Mutating an antibody Fv against a Sphingobacteriaceae plasmid stabilization protein

The target, a plasmid stabilization protein from Sphingobacteriaceae (residues unprefixed): MDYGLYFLDEVKSDIREAKDLYKTQKPGLEKRFAQEIKKSILKLQNHPKSYEIRYKNIRSVFTEVFPYAIHFFIDDKLKQVVIIAILHQSRNQNINQDR

The starting Fv (heavy chain H: and light chain L:, each numbered sequentially): VH: QVQLQQSDAELVKPGASVKISCKASGYDLTFHEIHWVKQKPEQGLEWIGYIFPARGRTKYNEKFKGKATLTADKSSSTAYMQLNSLTSEDSAVYFCKMNPPGYWGQGTTLTVSS VL: DIVMTQSQKFMSTSLGNRVSVTCKASQNVDNDLAWFQQKPGQSPKTLIYSASNRLSGVPDRFTGSGSGTDFTLTINNVQSEDLAEYFCQQGYSFPRTFGGGTKLEIK

Folding the sequences together gives this model.
Amino acid sequence: MDYGLYFLDEVKSDIREAKDLYKTQKPGLEKRFAQEIKKSILKLQNHPKSYEIRYKNIRSVFTEVFPYAIHFFIDDKLKQVVIIAILHQSRNQNINQDR
Amino acid sequence: QVQLQQSDAELVKPGASVKISCKASGYDLTFHEIHWVKQKPEQGLEWIGYIFPARGRTKYNEKFKGKATLTADKSSSTAYMQLNSLTSEDSAVYFCKMNPPGYWGQGTTLTVSS
Amino acid sequence: DIVMTQSQKFMSTSLGNRVSVTCKASQNVDNDLAWFQQKPGQSPKTLIYSASNRLSGVPDRFTGSGSGTDFTLTINNVQSEDLAEYFCQQGYSFPRTFGGGTKLEIK
């Protein structure tokens, strides 16, 4: 069972911003961040329905090393995992901003 | 069956404003990006910007800052683009596009008649 | 801004043939490239996202390939309904930019 992977433009910006931040902290850390995000996305892509639904059809997974949450939904018609946000946990940003 | 239904064609005078709507059926547009694209005959496609309703975030092509304003009403699953201070250069077909999955509205023709 | 160039403005072919529409980016866009089809008098339709992924409902005779700066949309076994203009768009950086289009004519 293979799901395609789609990133919203919002998420491409989120990743770029996080990588820039970590590179400024320590050269090489941005590459480790990118590797950990990639690993987490591959895991959720394999078994996307095993992750908890937080709000409506949105699911979340927390990265192991970096303090980030990956928010996504599953589009079964298109067979896609859609990544909608990658947010640092310390920011007051979560999936329920529109409640 | 997802449909993006845009508001009807507009004929307006220079200097006016217009608000084009894009209604999503079959999707909650809260967690989708709504992009807007301008197409003039012989000039191809220009990206105007997008709105992401879940975070209230907009992004604009610099060329359209001050010209276009993007909003959304999550409860009605409708996105809007307002175009201000219209000139003949604004005459075009305007499309909305929902990402994902990349579905396009039928287009709204704007004619600005001097 | 990233300039997307479709060097062939117009192509002509026959039913059943294979055609390739090319798109070149002025700088690296990874695989953040989409292909659209626009038939006369219609809105665009998304064919390919992320360089090579077909949107659901798109015939498998449409394939996308390439990465970085050079991308190709290949149409195998061209059908009469493939009469359209084809555009690429990069999604790598803002502003999003489109290629100038390639009009495909079926003899």

All structures and outcomes here are computed predictions, and none has been tested at the bench.

1. L:R96H had a favorable predicted effect on binding. In CDR-L3, L:Arg96 had packed against target Asp9 and formed a salt bridge with it, but its positive charge also lay close to Lys12. The shorter, largely neutral histidine held Asp9 by a hydrogen bond instead. Relief of the repulsion may have outweighed the lost ion pair in this setting. This mutant became the working design.

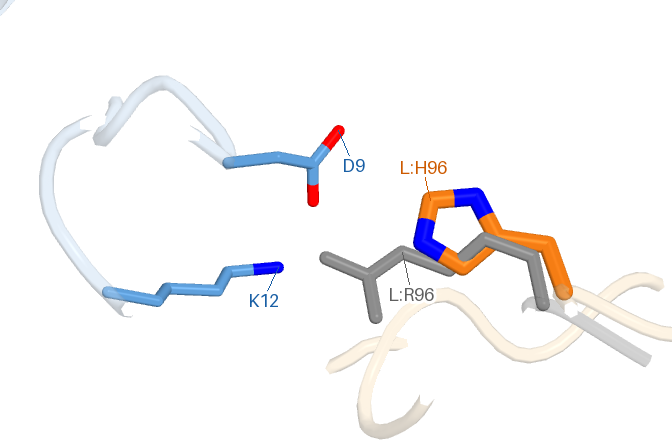
L:R96H beside Asp9 and Lys12, with the old side chain in gray, the new one in orange and target residues in blue. In every panel, a dashed line is a polar contact in that particular model; a bond that most other predictions lack is treated as absent in the text.

2. With L:G91V and L:H96R in place, the binder was predicted to fall far short of the working design. The arginine restored the Asp9 salt bridge, while L:Val91, also in CDR-L3, lost the backbone hydrogen bond that glycine had made to Lys12. This mutant was simply the starting design plus the valine, so a loss this large suggests that a branched side chain fitted poorly there. Neither mutation was kept.

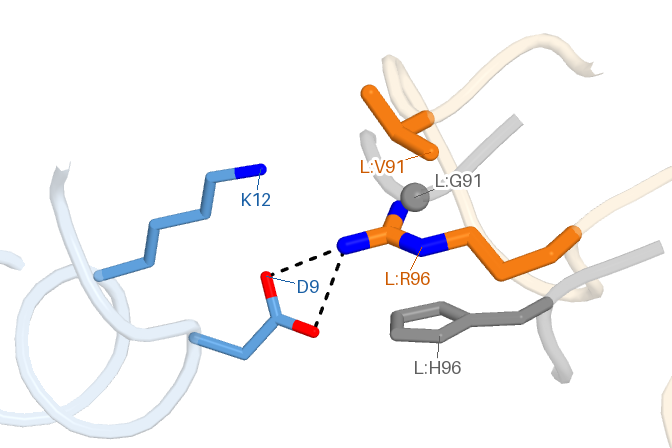
L:H96R and L:G91V with target Asp9 and Lys12.

3. For H:F52R, the prediction was a loss of affinity. H:Phe52 in CDR-H2 had rested against Leu8 and Glu10. Arginine still reached Leu8, lay against Arg99 and formed a salt bridge with Glu10, but the pose shifted. H:Gly26 and H:Tyr27 gained contacts around Lys77 and Leu78, while H:Asp28 lost its salt bridge to Lys56 and H:Phe31 left Tyr55 and Ile95. The ring probably helped seat the heavy chain, and it was retained.

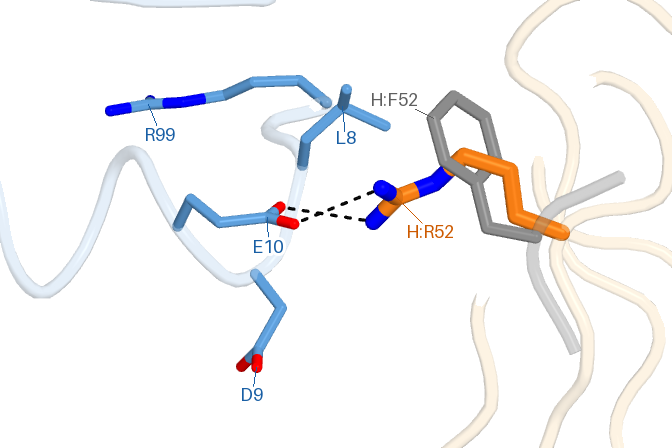
H:F52R with target Leu8, Asp9, Glu10 and Arg99, the old binder superposed on the new pose.

4. The complex bearing H:R57S was likely tighter than that of the working design. This CDR-H2 position traded packing and a salt bridge with Glu10 for a serine hydrogen bond to the same residue, and nearby H:Arg55 now packed against Glu10. Since H:Arg55 already paired with that carboxylate, a second long cation may have added more crowding than attraction. The serine was carried forward.

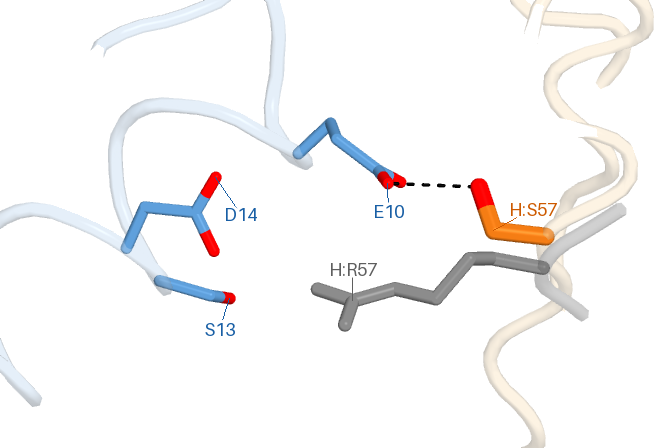
H:R57S with target Glu10, Ser13 and Asp14.

5. L:Y92R left the predicted hold on the target neither tighter nor looser. L:Tyr92 in CDR-L3 had made a backbone hydrogen bond to Arg16, whereas the arginine found no lasting partner. H:Arg55 also stopped packing against Glu10. Neither contact seemed to count for much, and the working design stayed as it was.

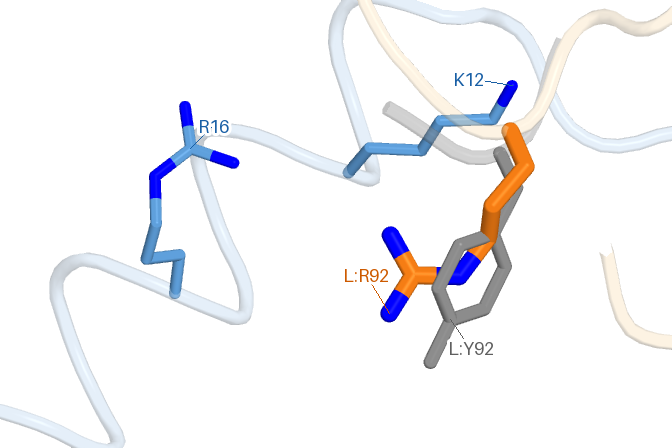
L:Y92R with target Lys12 and Arg16.

6. Together, H:Y50L and H:P101D appeared detrimental to predicted binding. H:Tyr50 in CDR-H2 had packed against Asp9 and hydrogen-bonded to both the backbone and side chain of Glu10; leucine, with no polar group, only grazed Asp9. In CDR-H3, aspartate replaced the proline's contact with Leu78 by a hydrogen bond to Gln80. The pose shifted, pulling H:Phe31 off Tyr55 and H:Phe52 off Glu10. The missing hydroxyl was a plausible cause, but the two mutations could not be separated, and both were dropped.

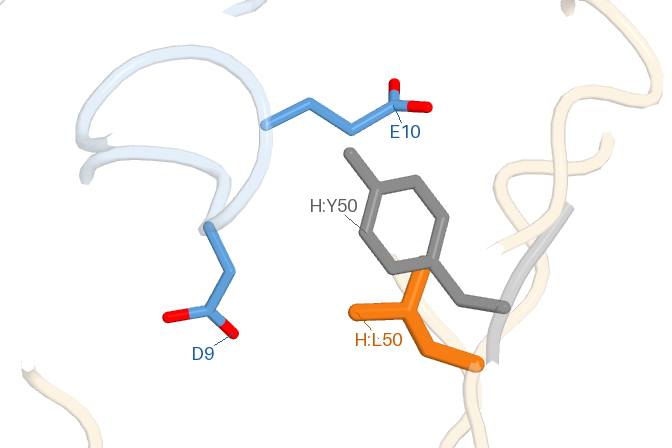
H:Y50L with target Asp9 and Glu10.

7. The pair H:H35Y and H:Y50R was predicted to be neutral for binding. H:His35 in CDR-H1 had hydrogen-bonded to Asp9, which the larger tyrosine scarcely reached. H:Arg50 replaced the old ring contacts and hydrogen bonds with salt bridges to Asp9 and Glu10. A cation suits these adjacent acids, so gains and losses may have cancelled. The pair was not adopted.

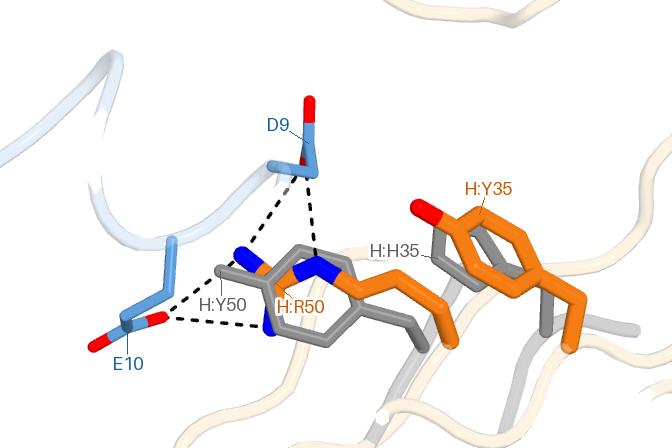
H:Y50R and H:H35Y with target Asp9 and Glu10.

8. With L:Y49D in place, the binder appeared to match the working design in predicted affinity. The framework tyrosine had hydrogen-bonded to Gln80, while the short aspartate lost that bond and only brushed Tyr6. The tyrosine seemed to contribute little, but with nothing gained it stayed for the next mutant.

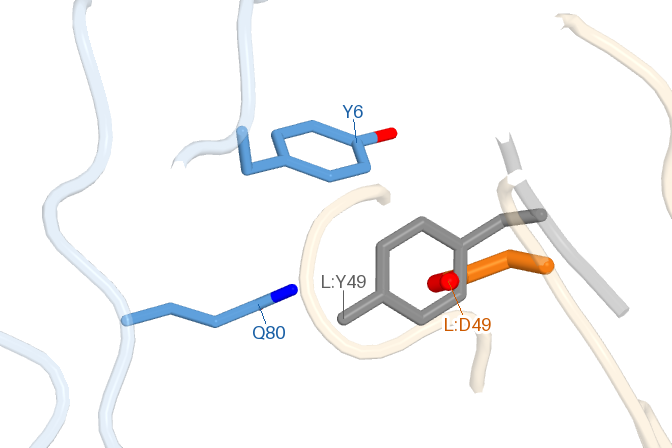
L:Y49D with target Tyr6 and Gln80.

9. The predicted outcome of H:E33Q was a loss of affinity. H:Glu33 in CDR-H1 had packed against Leu8 and Asp9 and hydrogen-bonded to the backbone of Asp9 and Glu10, despite lying near their negative charges. Glutamine kept the packing and removed the repulsion, but lost the backbone bonds. A carboxylate is a strong acceptor for main-chain NH groups, which was probably worth more than the repulsion cost. Glutamate was retained.

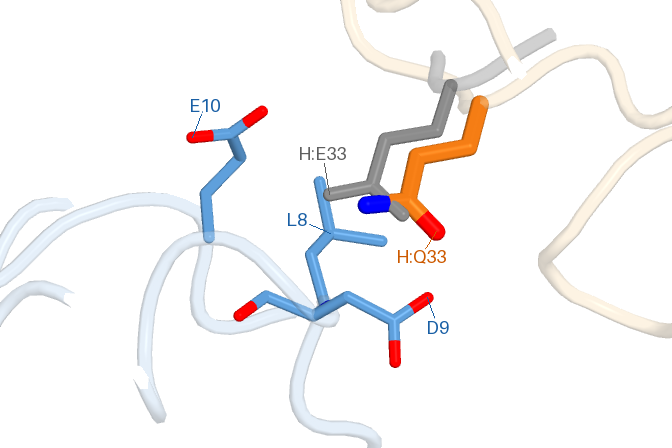
H:E33Q with target Leu8, Asp9 and Glu10.

10. The complex bearing the reversion L:H96R was likely about as tight as that of the working design. Histidine's hydrogen bond and packing with Asp9 gave way to a salt bridge, the charge near Lys12 returned, and H:Asn99 lost its hydrogen bond to Tyr6. The contacts did not explain why this exchange mattered in the first mutant but not here, with H:Ser57 present. Histidine stayed, though its advantage looked dependent on context.

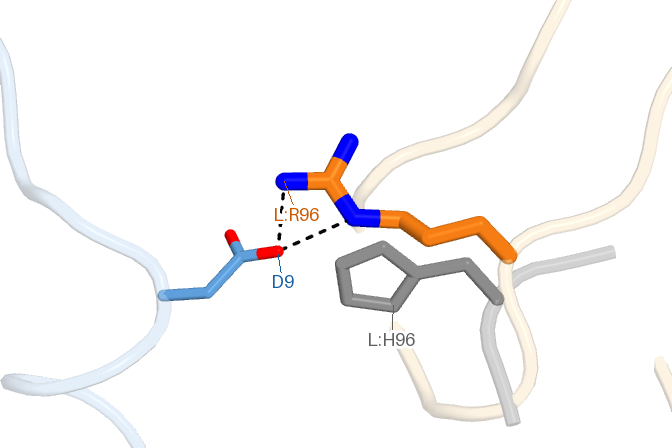
L:H96R with target Asp9.

11. H:E33R greatly loosened the predicted hold on the target. No reliable pose emerged, so no new contacts could be assigned. Arginine might have seemed a natural partner for Asp9 and Glu10, but it is bulkier and cannot accept the backbone hydrogen bonds that glutamate did. That fitted the glutamine result, and the mutation was discarded.

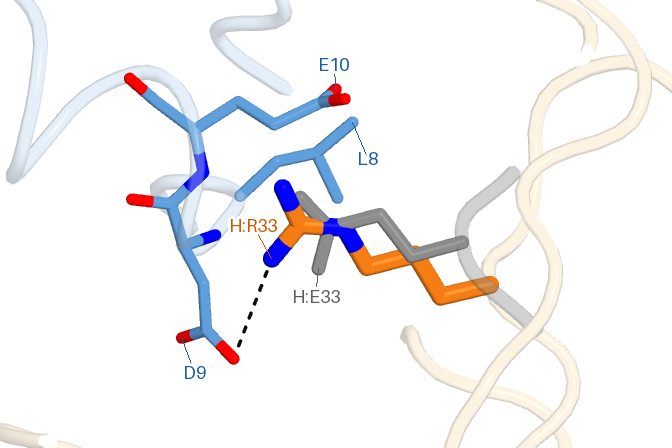
H:E33R with target Leu8, Asp9 and Glu10.

12. H:R55H appeared strongly detrimental to predicted binding. From CDR-H2, H:Arg55 had packed against Glu10 and formed salt bridges with Glu10 and Asp14, although it lay near Arg91. Histidine instead met the target's C-terminal tail, hydrogen-bonding to the Asn94 backbone and touching Gln97. It presumably lacked the reach and charge to span the acidic pair, and the arginine was kept.

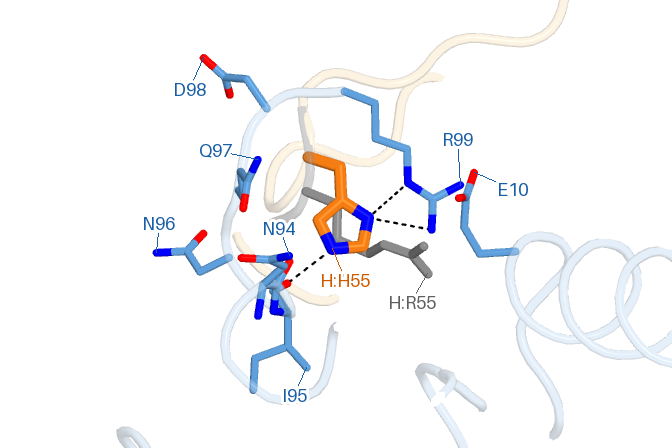
H:R55H with target Glu10 and the tail from Asn94 to Arg99.

13. H:G56S had a neutral predicted effect on binding. This CDR-H2 glycine had only skimmed Gln97, and serine made no persistent target contact. H:Arg55 again lost its packing against Glu10 without evident cost, suggesting that its salt bridges were what mattered. The working design was unchanged.

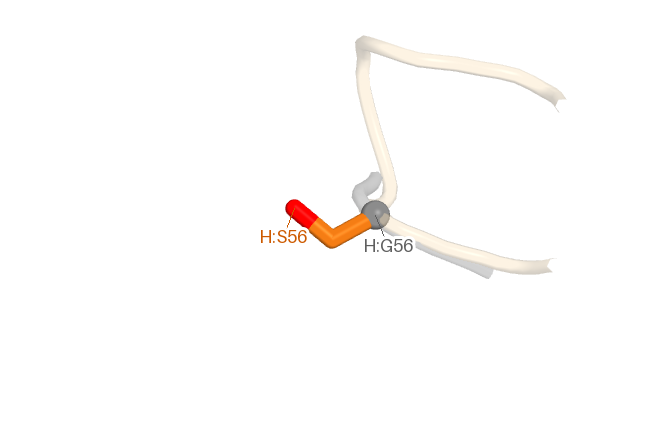
H:G56S, with no target residue close enough to be drawn.

14. With H:R55S and H:N99H in place, the binder was predicted to bind far more weakly than the working design. H:Ser55 gave up the salt bridges to Glu10 and Asp14, instead touching Arg99 and hydrogen-bonding to its backbone. In CDR-H3, H:His99 lost the asparagine's hydrogen bond to Tyr6 and made only glancing contact with Phe7, Leu8 and Asp9. Losing the arginine could have been enough, given the twelfth mutant, but the share due to H:N99H was unknown. Both were dropped.

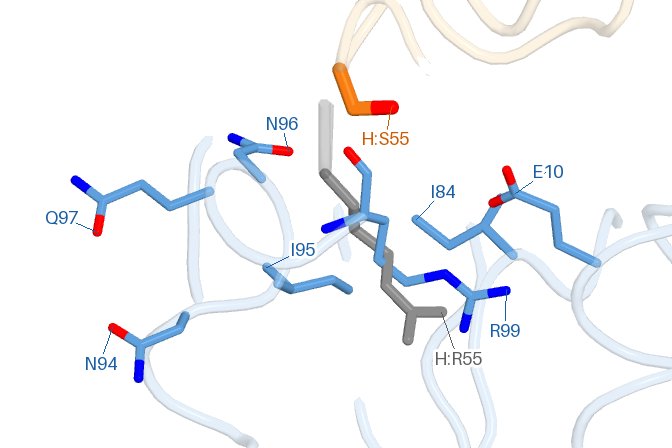
H:R55S with target Glu10, Ile84 and tail residues including Arg99.

15. For H:H32Y with L:Y49R, the prediction was a gain of affinity. In CDR-H1, tyrosine packed against Phe73, which histidine had hardly reached. L:Arg49 kept the hydrogen bond to Gln80, lay along Leu78 and added a salt bridge to Asp75. Nearby, H:Pro100 gained Leu8, H:Pro101 moved from Leu78 to Tyr6, L:Ser50 bonded to Gln80, and H:Phe31 left Phe73. Aromatic packing and charge pairing both suited this face of the target's strands, so neither mutation could be credited alone. Both entered the working design.

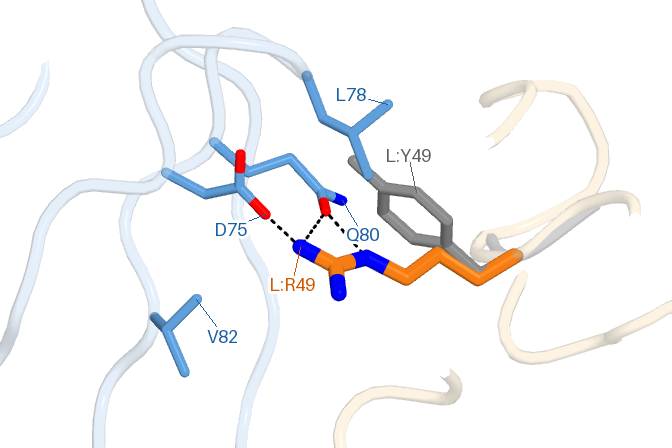
L:Y49R with target Asp75, Leu78, Gln80 and Val82, the old binder superposed on the new pose.

16. The complex bearing H:Y50W and H:N99L was likely much looser than that of the working design. Tryptophan still packed against Asp9 and Glu10, but its hydrogen bond went to Asp9 rather than Glu10. H:Leu99 touched Tyr6 without the asparagine's hydrogen bond. H:Phe52 also lost Glu10, and H:Arg55 lost its salt bridge to Asp14. The larger ring may have disturbed its CDR-H2 neighbors, although the leucine could also have contributed. Neither was kept.

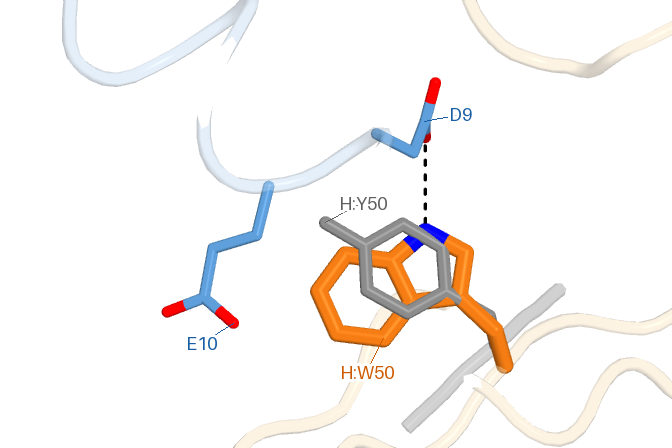
H:Y50W with target Asp9 and Glu10.

17. H:E33N made the predicted hold on the target far looser. Asparagine hydrogen-bonded to Asp9 but lost glutamate's backbone bonds and its packing against Leu8 and Asp9. The pose shifted: H:Tyr27 and H:Tyr32 gained bonds to Asp75, while the salt bridges from H:Asp28 to Lys56 and from H:Arg55 to Asp14 broke. Being both shorter and uncharged, asparagine probably could not anchor the loop, and glutamate stayed.

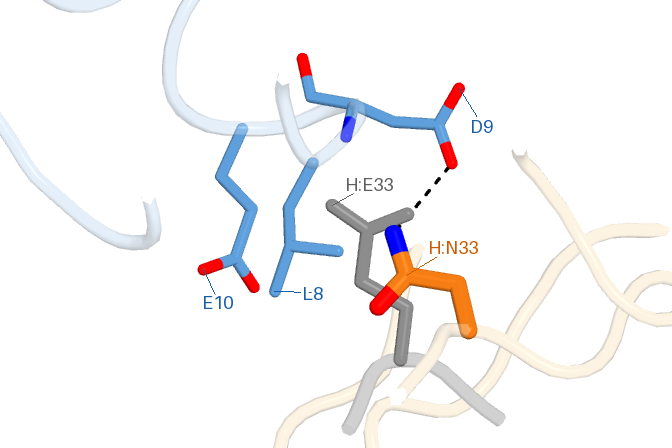
H:E33N with target Leu8, Asp9 and Glu10.

The best design was the fifteenth mutant, which carried L:R96H, H:R57S, H:H32Y and L:Y49R. Its interface was modelled with confidence, and it was predicted to bind far better than the starting Fv.

Final sequences: VH: QVQLQQSDAELVKPGASVKISCKASGYDLTFYEIHWVKQKPEQGLEWIGYIFPARGSTKYNEKFKGKATLTADKSSSTAYMQLNSLTSEDSAVYFCKMNPPGYWGQGTTLTVSS VL: DIVMTQSQKFMSTSLGNRVSVTCKASQNVDNDLAWFQQKPGQSPKTLIRSASNRLSGVPDRFTGSGSGTDFTLTINNVQSEDLAEYFCQQGYSFPHTFGGGTKLEIK

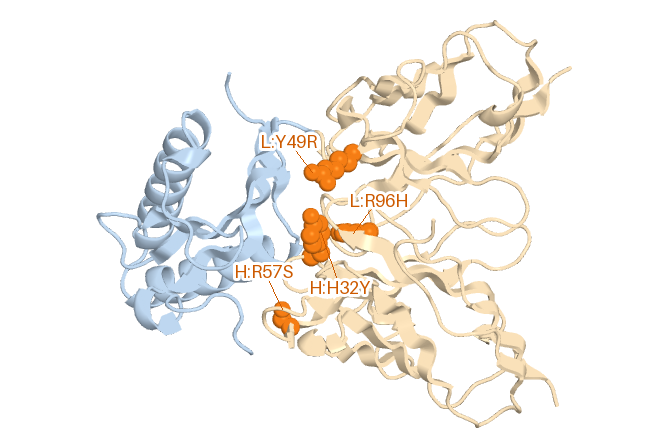
The final complex, with the target in pale blue, the binder in pale orange and side chains that differ from the start as orange spheres.

The predictions favored a binder centered on the target's stretch from Leu8 to Asp14. They called for glutamate at H:33 to grip the backbone of Asp9 and Glu10, arginine at H:55 to bridge Glu10 and Asp14, and phenylalanine at H:52 against Leu8 and Glu10. Around these they favored a small hydrogen-bonding residue at H:57 and, less firmly, histidine at L:96 and glycine at L:91 beside Lys12. H:Tyr50 and H:Asn99 supplied hydrogen bonds to Glu10 and Tyr6, though they were only ever changed alongside other residues.

On the target's strands, the predictions favored an aromatic ring at H:32 against Phe73 together with a long cation at L:49 reaching Asp75 and Gln80. H:Phe31 and the CDR-H3 prolines provided hydrophobic packing, and H:Asp28 paired with Lys56. Positions H:56 and L:92 tolerated the substitutions tried, without benefit.

The predictions argued against replacing H:Glu33 or H:Arg55, and against moves that shifted the pose away from Tyr55 and Lys56. They also argued against adding arginine merely because the target's surface is acidic: near Asp9 and Glu10, backbone hydrogen bonds and a good fit often appeared to be worth more than another salt bridge.